Here is our target, a dTTP/UTP pyrophosphatase from Mesoaciditogaceae, or possibly one domain of it: MSMITLASSSPRRKDLLEKLFKEIEIVYPDVDESILEFESARNMVLRLSKMKATSIKRDNIVIGADTTVEIEGKILGKPKDEFEAYEMLKLLSGKWHTVHTGICATLKDKIINFVESTRVKFYVLDDETINNYIKTGSPMDKAGAYGIQEDLGMILVERIEGDFFTIIGLPVSRLWWEMKENNFI

And here is our starting point, a minibinder of 68 residues: MIRISREEIEEKYAENDADDYPVSVEAEDDEGTSEYDVYKDEDGNYKVFGFEDDELTEYDEDEVEILD

Modelled complex:
Amino acid sequence: MSMITLASSSPRRKDLLEKLFKEIEIVYPDVDESILEFESARNMVLRLSKMKATSIKRDNIVIGADTTVEIEGKILGKPKDEFEAYEMLKLLSGKWHTVHTGICATLKDKIINFVESTRVKFYVLDDETINNYIKTGSPMDKAGAYGIQEDLGMILVERIEGDFFTIIGLPVSRLWWEMKENNFI
Amino acid sequence: MIRISREEIEEKYAENDADDYPVSVEAEDDEGTSEYDVYKDEDGNYKVFGFEDDELTEYDEDEVEILD
Repeated sequence: MSMITLASSSPRRKDLLEKLFKEIEIVYPDVDESILEFESARNMVLRLSKMKATSIKRDNIVIGADTTVEIEGKILGKPKDEFEAYEMLKLLSGKWHTVHTGICATLKDKIINFVESTRVKFYVLDDETINNYIKTGSPMDKAGAYGIQEDLGMILVERIEGDFFTIIGLPVSRLWWEMKENNFI
Repeated sequence: MIRISREEIEEKYAENDADDYPVSVEAEDDEGTSEYDVYKDEDGNYKVFGFEDDELTEYDEDEVEILD
């Protein structure tokens, strides 16, 4: 029985990983998550997931992750306040956007690092829907001001193309098969 | 020397629908294949960035070759 260390504060990632592994240790990495000028969304999550995983020293598997939302080339992080949450949801309304999740898994001197990307389409959202969602507080700890599976976030998404769990923040299927192919598990 | 395909850069920009944001491009360097960030400036020239020593660094023109 091997313990898995998850270098993430996301309860959603913890919940998903617990379906695959019995013993999960949660560690909160202390890394600079600032957005860098001229860095693409894809490369940002690739870098940050790696920084989170490699910042934690263990003899067992360490998993780091980072998720962001990209629309029309713009990176949408977590909203600073309710006004920014409204602006983000308004921008996403009625459009396709991309959710990128970077994953890094380390085991001793082995490393797995990849990005999964999923396209997501929102319904056209009226102000009442947006404001009711913001009142739940749910948007405030999520990239792009939304979570597909929580509270009123469940009614925003019209369609997805790609891996569903990437939107949640952990592409569990690709992670599993990458780990198996690289003898992590 | 970083060697990047112009065709690949153009494909990434076409997918994005926005010219004033960076795109991720795979390129060959002296150590193999790596991901770089490419930004198209106002004059249509490509600037190339990589992450080194905890910083995102712009490479000089003599460090990058754009392949046609």

The site centres on a target loop, L36 through S40, and the helix that follows, with R42, N43, M44, R47, K50, M51 and T54. To one side lies a second stretch, around E70, E72, G73 and K74. The binder meets this surface mainly with its strands and loops. Every structure and every effect on binding that we will see is inferred by computation, and none is an experimental observation.

At each step, a script places mutations in the best design so far, which we call the parent.

We begin with E35G/L56M. The binder's E35 forms a salt bridge with target R42, and its L56 rests against target L36, F38 and E39. Predicted binding after the pair is reduced, so we keep the starting design. The variant has no reliable docked arrangement to inspect. Glycine cannot make the salt bridge, which is a plausible cause, but we cannot separate it from the methionine.

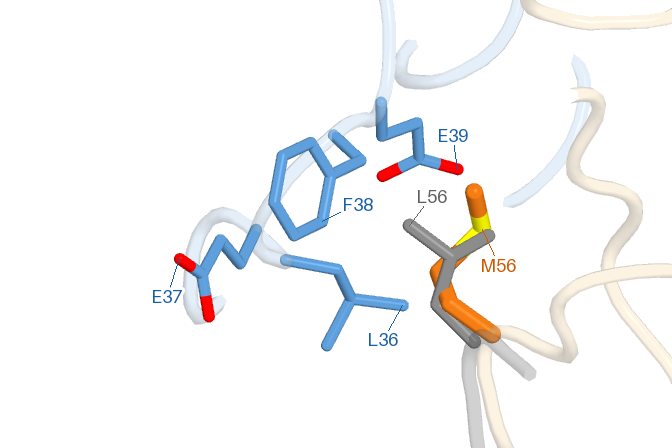
L56M is shown beside target L36, E37, F38 and E39, with the old side chain gray, the new one orange and the target's residues blue. Here and below, any dashes link polar atoms that lie close in one sampled model; a bond that most other predictions lack is treated as absent in the text.

Now take L56R, which replaces that same leucine on the target's loop. Carrying it, the binder is improved in predicted binding, and this becomes the parent. The arginine still leans on target L36 and adds hydrogen bonds to the backbone of E37 and F38, while binder S24 loses a hydrogen bond to target N43. Arginine probably suits this spot because its stem can pack like a hydrocarbon while its positive tip donates hydrogen bonds to an acidic loop.

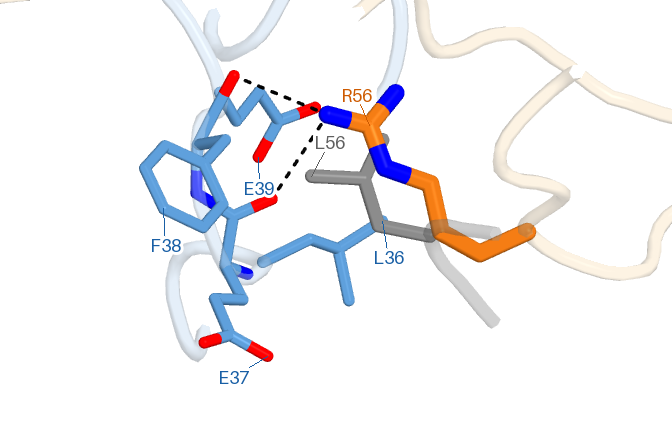
L56R is shown with target L36, E37, F38 and E39.

Next comes N16L, in the binder's first helix, where the asparagine only grazes target E70, E72 and G73. The N16L form is expected to grip less tightly, and we leave it behind. Leucine grazes the same residues, and binder R56 picks up contact with target E39. These contacts don't explain the loss.

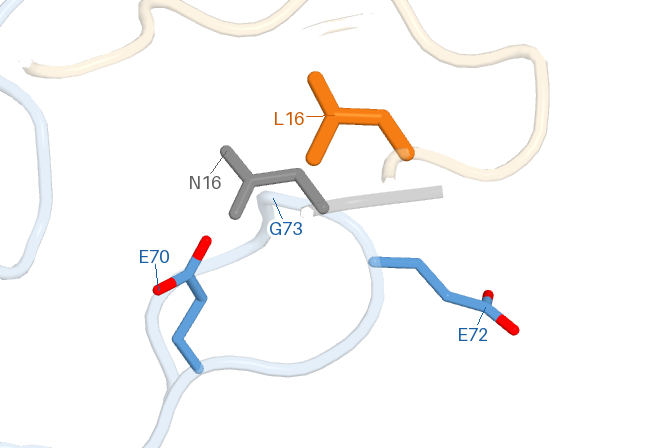
N16L is shown near target E70, E72 and G73.

D54F changes a binder loop residue that has no lasting contact with the target. In the prediction it seems to hurt binding, so the parent stays. The phenylalanine does reach target M51, a reasonable partner for an aromatic ring. Apparently a new hydrophobic contact is not enough by itself.

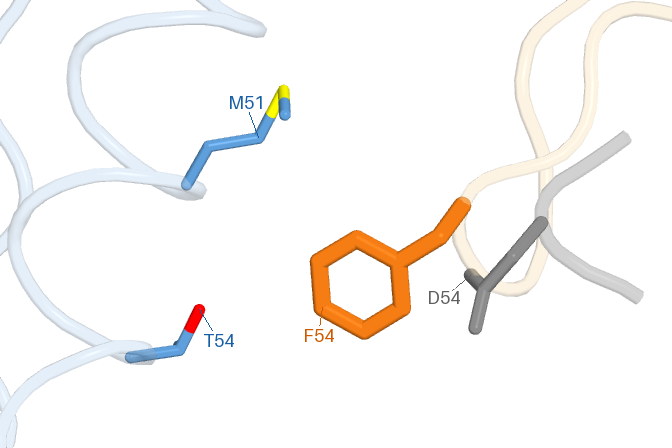
D54F is shown with target M51 and T54.

Consider S24A/F51Y. On neighbouring binder strands, S24 lies against target R42, and F51 against target L36 and R47. Judged against the parent, the modelled hold is neither firmer nor looser, and we adopt neither mutation. Alanine keeps the R42 contact. Tyrosine stays on R47 and hydrogen-bonds to target E39, but gives up L36. Nearby, binder D37 no longer sits close to the like charge of E39. Gains and losses may simply cancel.

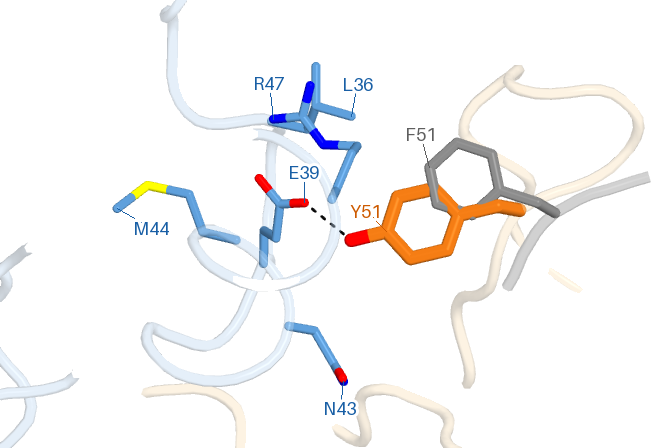
F51Y is shown among target L36, E39, N43, M44 and R47.

E35K reverses the charge of the binder residue paired with target R42. The computed effect on binding is a large reduction, and the glutamate stays. No dependable complex emerges. Because this mutation comes alone, we can assign the loss to it, most likely because an attraction to the arginine becomes a repulsion.

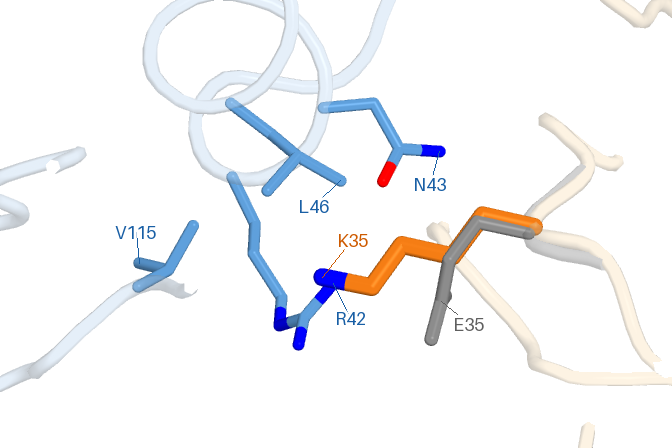
E35K, overlaid on the parent's pose, is shown with target R42, N43 and L46.

Our next step is N16L/Y21G/E35M/F51Y. In the parent, N16 skims the target near E72, Y21 rests on target G73, E35 pairs with target R42, and F51 covers target L36 and R47. Predicted binding after these mutations is reduced, and none is kept. Y51 again finds E39, but G21 loses touch with the target, L16 only brushes target E70, and M35 trades the salt bridge for packing on target L46. Losing the ring at 21 or the charge at 35 could each contribute.

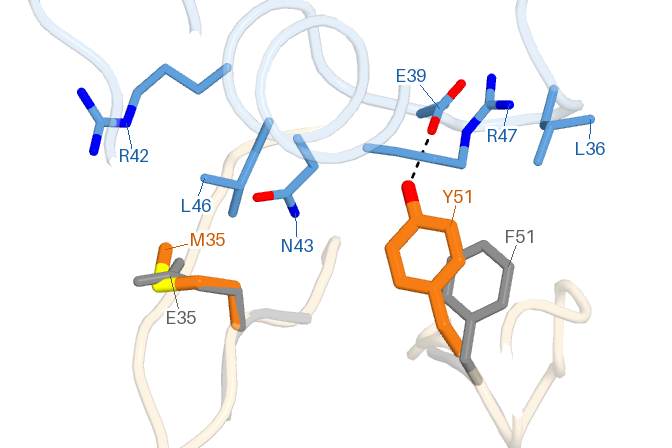
F51Y and E35M are shown with target L36, E39, R42, N43, L46 and R47.

S24A/D54F combines the serine beside target R42 with the loop aspartate that has no steady partner. Carrying both, the binder is impaired in predicted binding, so the parent is unchanged. A24 stays against R42, and F54 again meets target M51. This resembles D54F alone, and the alanine does not rescue it.

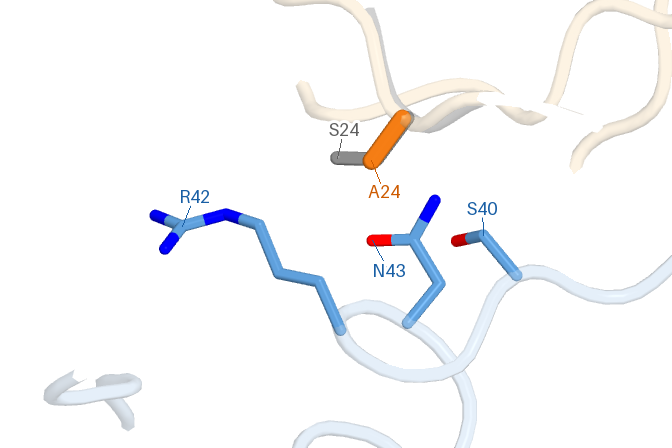
S24A is shown with target S40, R42 and N43.

With S24Y/E35L, we change two binder residues that both touch target R42, one by packing and one by charge. This form is expected to grip far less tightly, and we set it aside. It cannot be placed on the target with confidence. Leucine removes the charge pair, and tyrosine may be too bulky for the serine's place, though neither is tested alone.

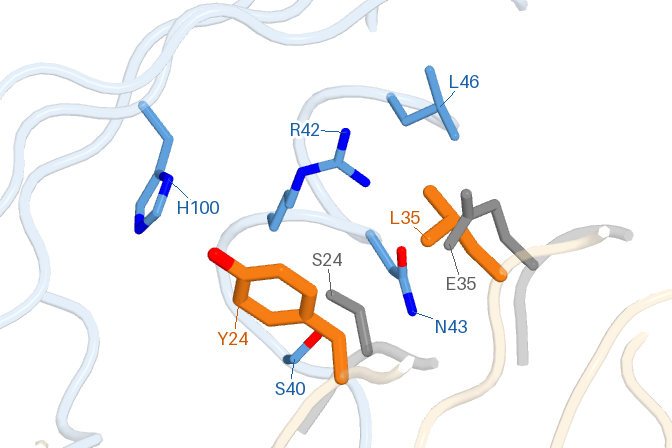
S24Y and E35L are shown with target S40, R42, N43 and L46.

E35A/R56P changes the binder's salt bridge to target R42 and its arginine on target L36, E37 and F38. The pair seems to hurt predicted binding badly and is dropped. Again we have no trustworthy structure. Neither new side chain can supply the old polar interactions, and proline, lacking a backbone amide hydrogen, may also disturb the binder's strand.

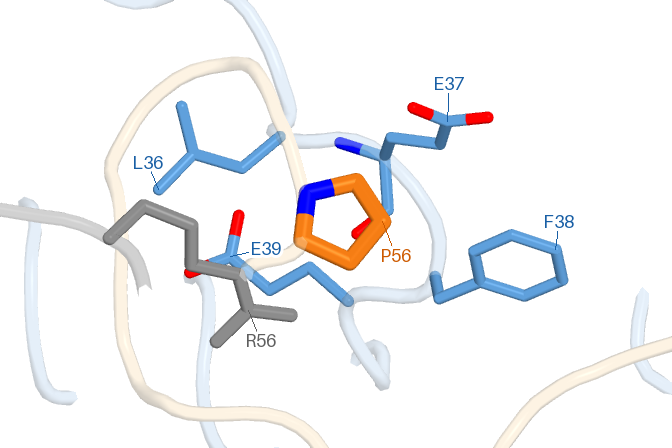
R56P, overlaid on the parent's pose, is shown with target L36, E37, F38 and E39.

Now we have N16L/D17N/F51Y/D54F. Binder N16 lightly touches the target around E72, D17 and D54 have no steady partners, and F51 lies on target L36 and R47. Judged against the parent, the modelled hold is firmer, and all four mutations go forward.

L16 now packs against target E72, while N17 has no steady contact. Y51 lies against target L36, E39, N43 and R47, with hydrogen bonds to E39 and the backbone of N43. F54 reaches target K50 as well as M51. Notice that N16L and D54F were each predicted to hurt alone. The rings may seat better together, or removing the charge at 17 may help near the target's glutamates, but no single mutation can take the credit.

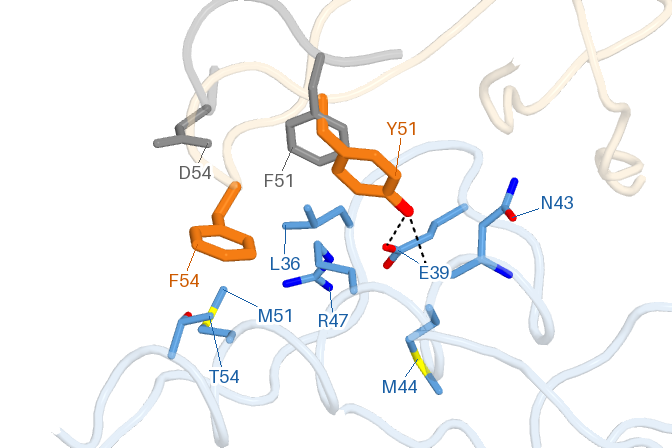
F51Y and D54F are shown with target L36, E39, N43, M44, R47, M51 and T54.

On this new parent comes S24A/I66F. S24 touches target R42, while I66, on the binder's final strand, makes no steady target contact. The computed effect on binding is an improvement, and both are carried forward. A24 remains on R42, and F66 stays clear of the target. Binder E35 shifts its packing from target L46 to R42, and binder P22 loses target S40. These small rearrangements give no clear explanation, and we cannot say which mutation is responsible.

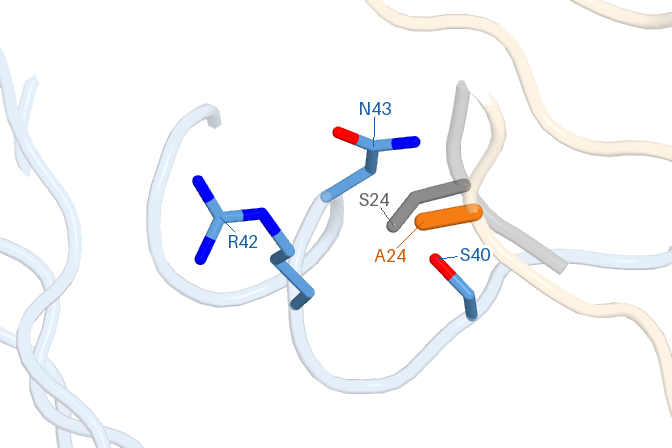
S24A is shown beside target S40, R42 and N43.

D37E lengthens a binder side chain by one carbon. The aspartate nestles against target E39, S40 and N43, hydrogen-bonding to the backbone and side chain of S40 and to N43. Predicted binding after D37E is sharply reduced, so aspartate stays. No convincing bound arrangement is found. Since the charge is the same, reach is the likely problem: the shorter side chain puts its carboxylate just where the target's loop turns into helix.

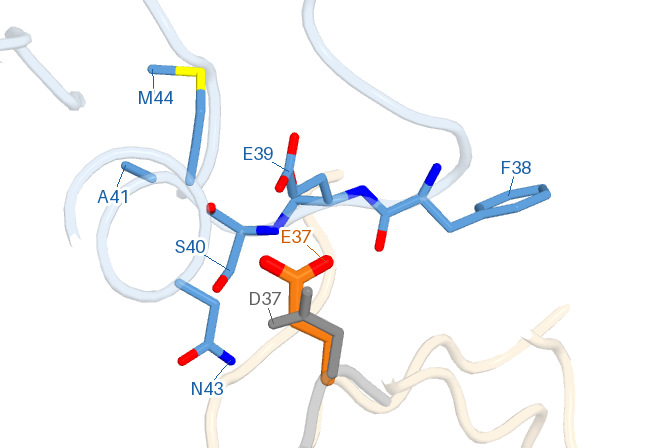
D37E, overlaid on the parent's pose, is shown with target F38, E39, S40, N43 and M44.

Y39V replaces a binder tyrosine that lies against target F38. Carrying it, the binder is impaired in predicted binding, and we keep the tyrosine. Valine still touches F38, though binder E35 loses its packing on target R42 and L16 gains contact with target E72. A small branched side chain probably covers F38 less well than a broad ring does.

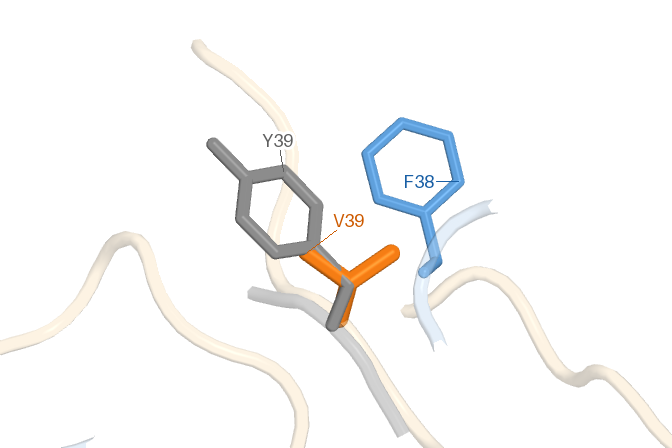
Y39V is shown with target F38.

Turn to N17D/P22T/D53G/F54D, all in binder loops. In the current parent, N17 hydrogen-bonds to target E72, P22 sits on target F38 and E39, D53 has no steady partner, and F54 covers target K50 and M51. This form is expected to grip much less tightly and is not kept.

T22 holds on to the target's loop and adds a hydrogen bond to the backbone of F38, while G53 just brushes K50. But both new aspartates are out of contact, and binder Y36 loses its backbone hydrogen bond to target N43. Binder Y21 and Y51 also lose some packing. The damage appears to be spread across the interface.

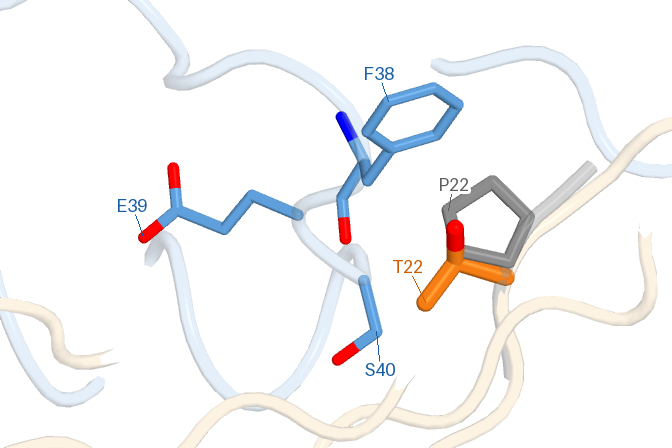
P22T is shown with target F38, E39 and S40.

E35D/R56V shortens the binder's partner for target R42 and replaces the arginine that runs along target L36 to E39. The pair seems to hurt predicted binding severely, so the parent stands. D35 keeps the salt bridge, but V56 hardly reaches L36 and E37 and makes none of the arginine's backbone hydrogen bonds. Binder Y51 also trades its hydrogen bonds to target E39 and N43 for one to the backbone of F38. Suspicion falls on the valine, although the shorter acid may contribute.

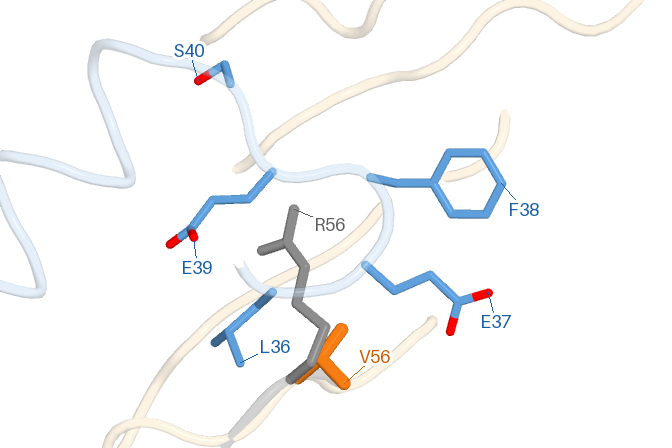
R56V is shown with target L36, E37, F38, E39 and S40.

Next is N17R/E35L/Y36S/Y39H. In the parent, N17 bonds to target E72, E35 pairs with target R42, Y36 makes its backbone hydrogen bond to target N43, and Y39 lies on target F38. Judged against that parent, the modelled hold is far looser, and we keep none of these. H39 still meets F38, and L35 settles on target N43 and L46. However, R17 finds no steady partner, even with E72 nearby, and S36 only skims N43. The new packing probably cannot repay the lost polar interactions.

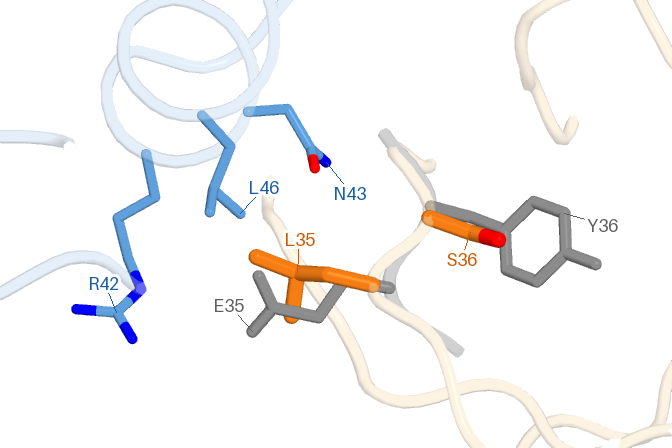
E35L and Y36S are shown with target R42, N43 and L46.

A18T/E35K changes a binder loop alanine at the fringe of target E72 and G73, along with the glutamate on target R42. The computed effect on binding is a large reduction, and the parent remains. There is no reliable complex to examine. Charge reversal at 35 did the same on an earlier parent, so it could account for this result, and we learn little about the threonine.

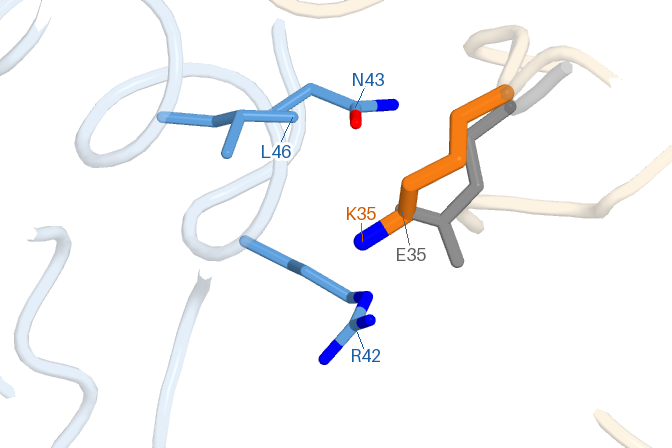
E35K is shown overlaid on the parent's pose, facing target R42, N43 and L46.

Our best design therefore carries N16L/D17N/S24A/F51Y/D54F/L56R/I66F. It is predicted to bind far better than the start, with a confidently modelled interface, and this is its sequence: MIRISREEIEEKYAELNADDYPVAVEAEDDEGTSEYDVYKDEDGNYKVFGYEDFERTEYDEDEVEFLD

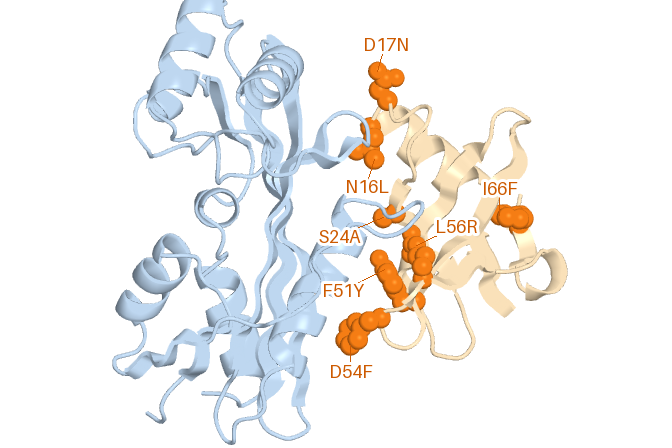
The whole final complex is shown with the target pale blue, the binder pale orange and the side chains that differ from the start as orange spheres.

So what does this target want? The predictions favor precise polar partners at the centre of the site: glutamate at binder position 35 for target R42, aspartate at 37 for target S40 and N43, and arginine at 56 for the backbone of the target's acidic loop. The binder's backbone at 36 also bonds to target N43.

Around these, they favor rings: tyrosine at 39, alongside F49 and P22, on target F38, and Y21 on target G73 and K74. Tyrosine at 51, between the target's loop and helix, and phenylalanine at 54, on target K50 and M51, are favored only in combination with L16 and N17. A small residue at 24 fits beside target R42, with alanine favored when paired with F66.

The clearest things to avoid are a positive charge at 35, a longer acid at 37 and valine in place of the ring at 39. Every variant that gave up E35 or R56 also fared worse in the predictions, so these favor keeping both and judging any added hydrophobic contact together with its neighbours.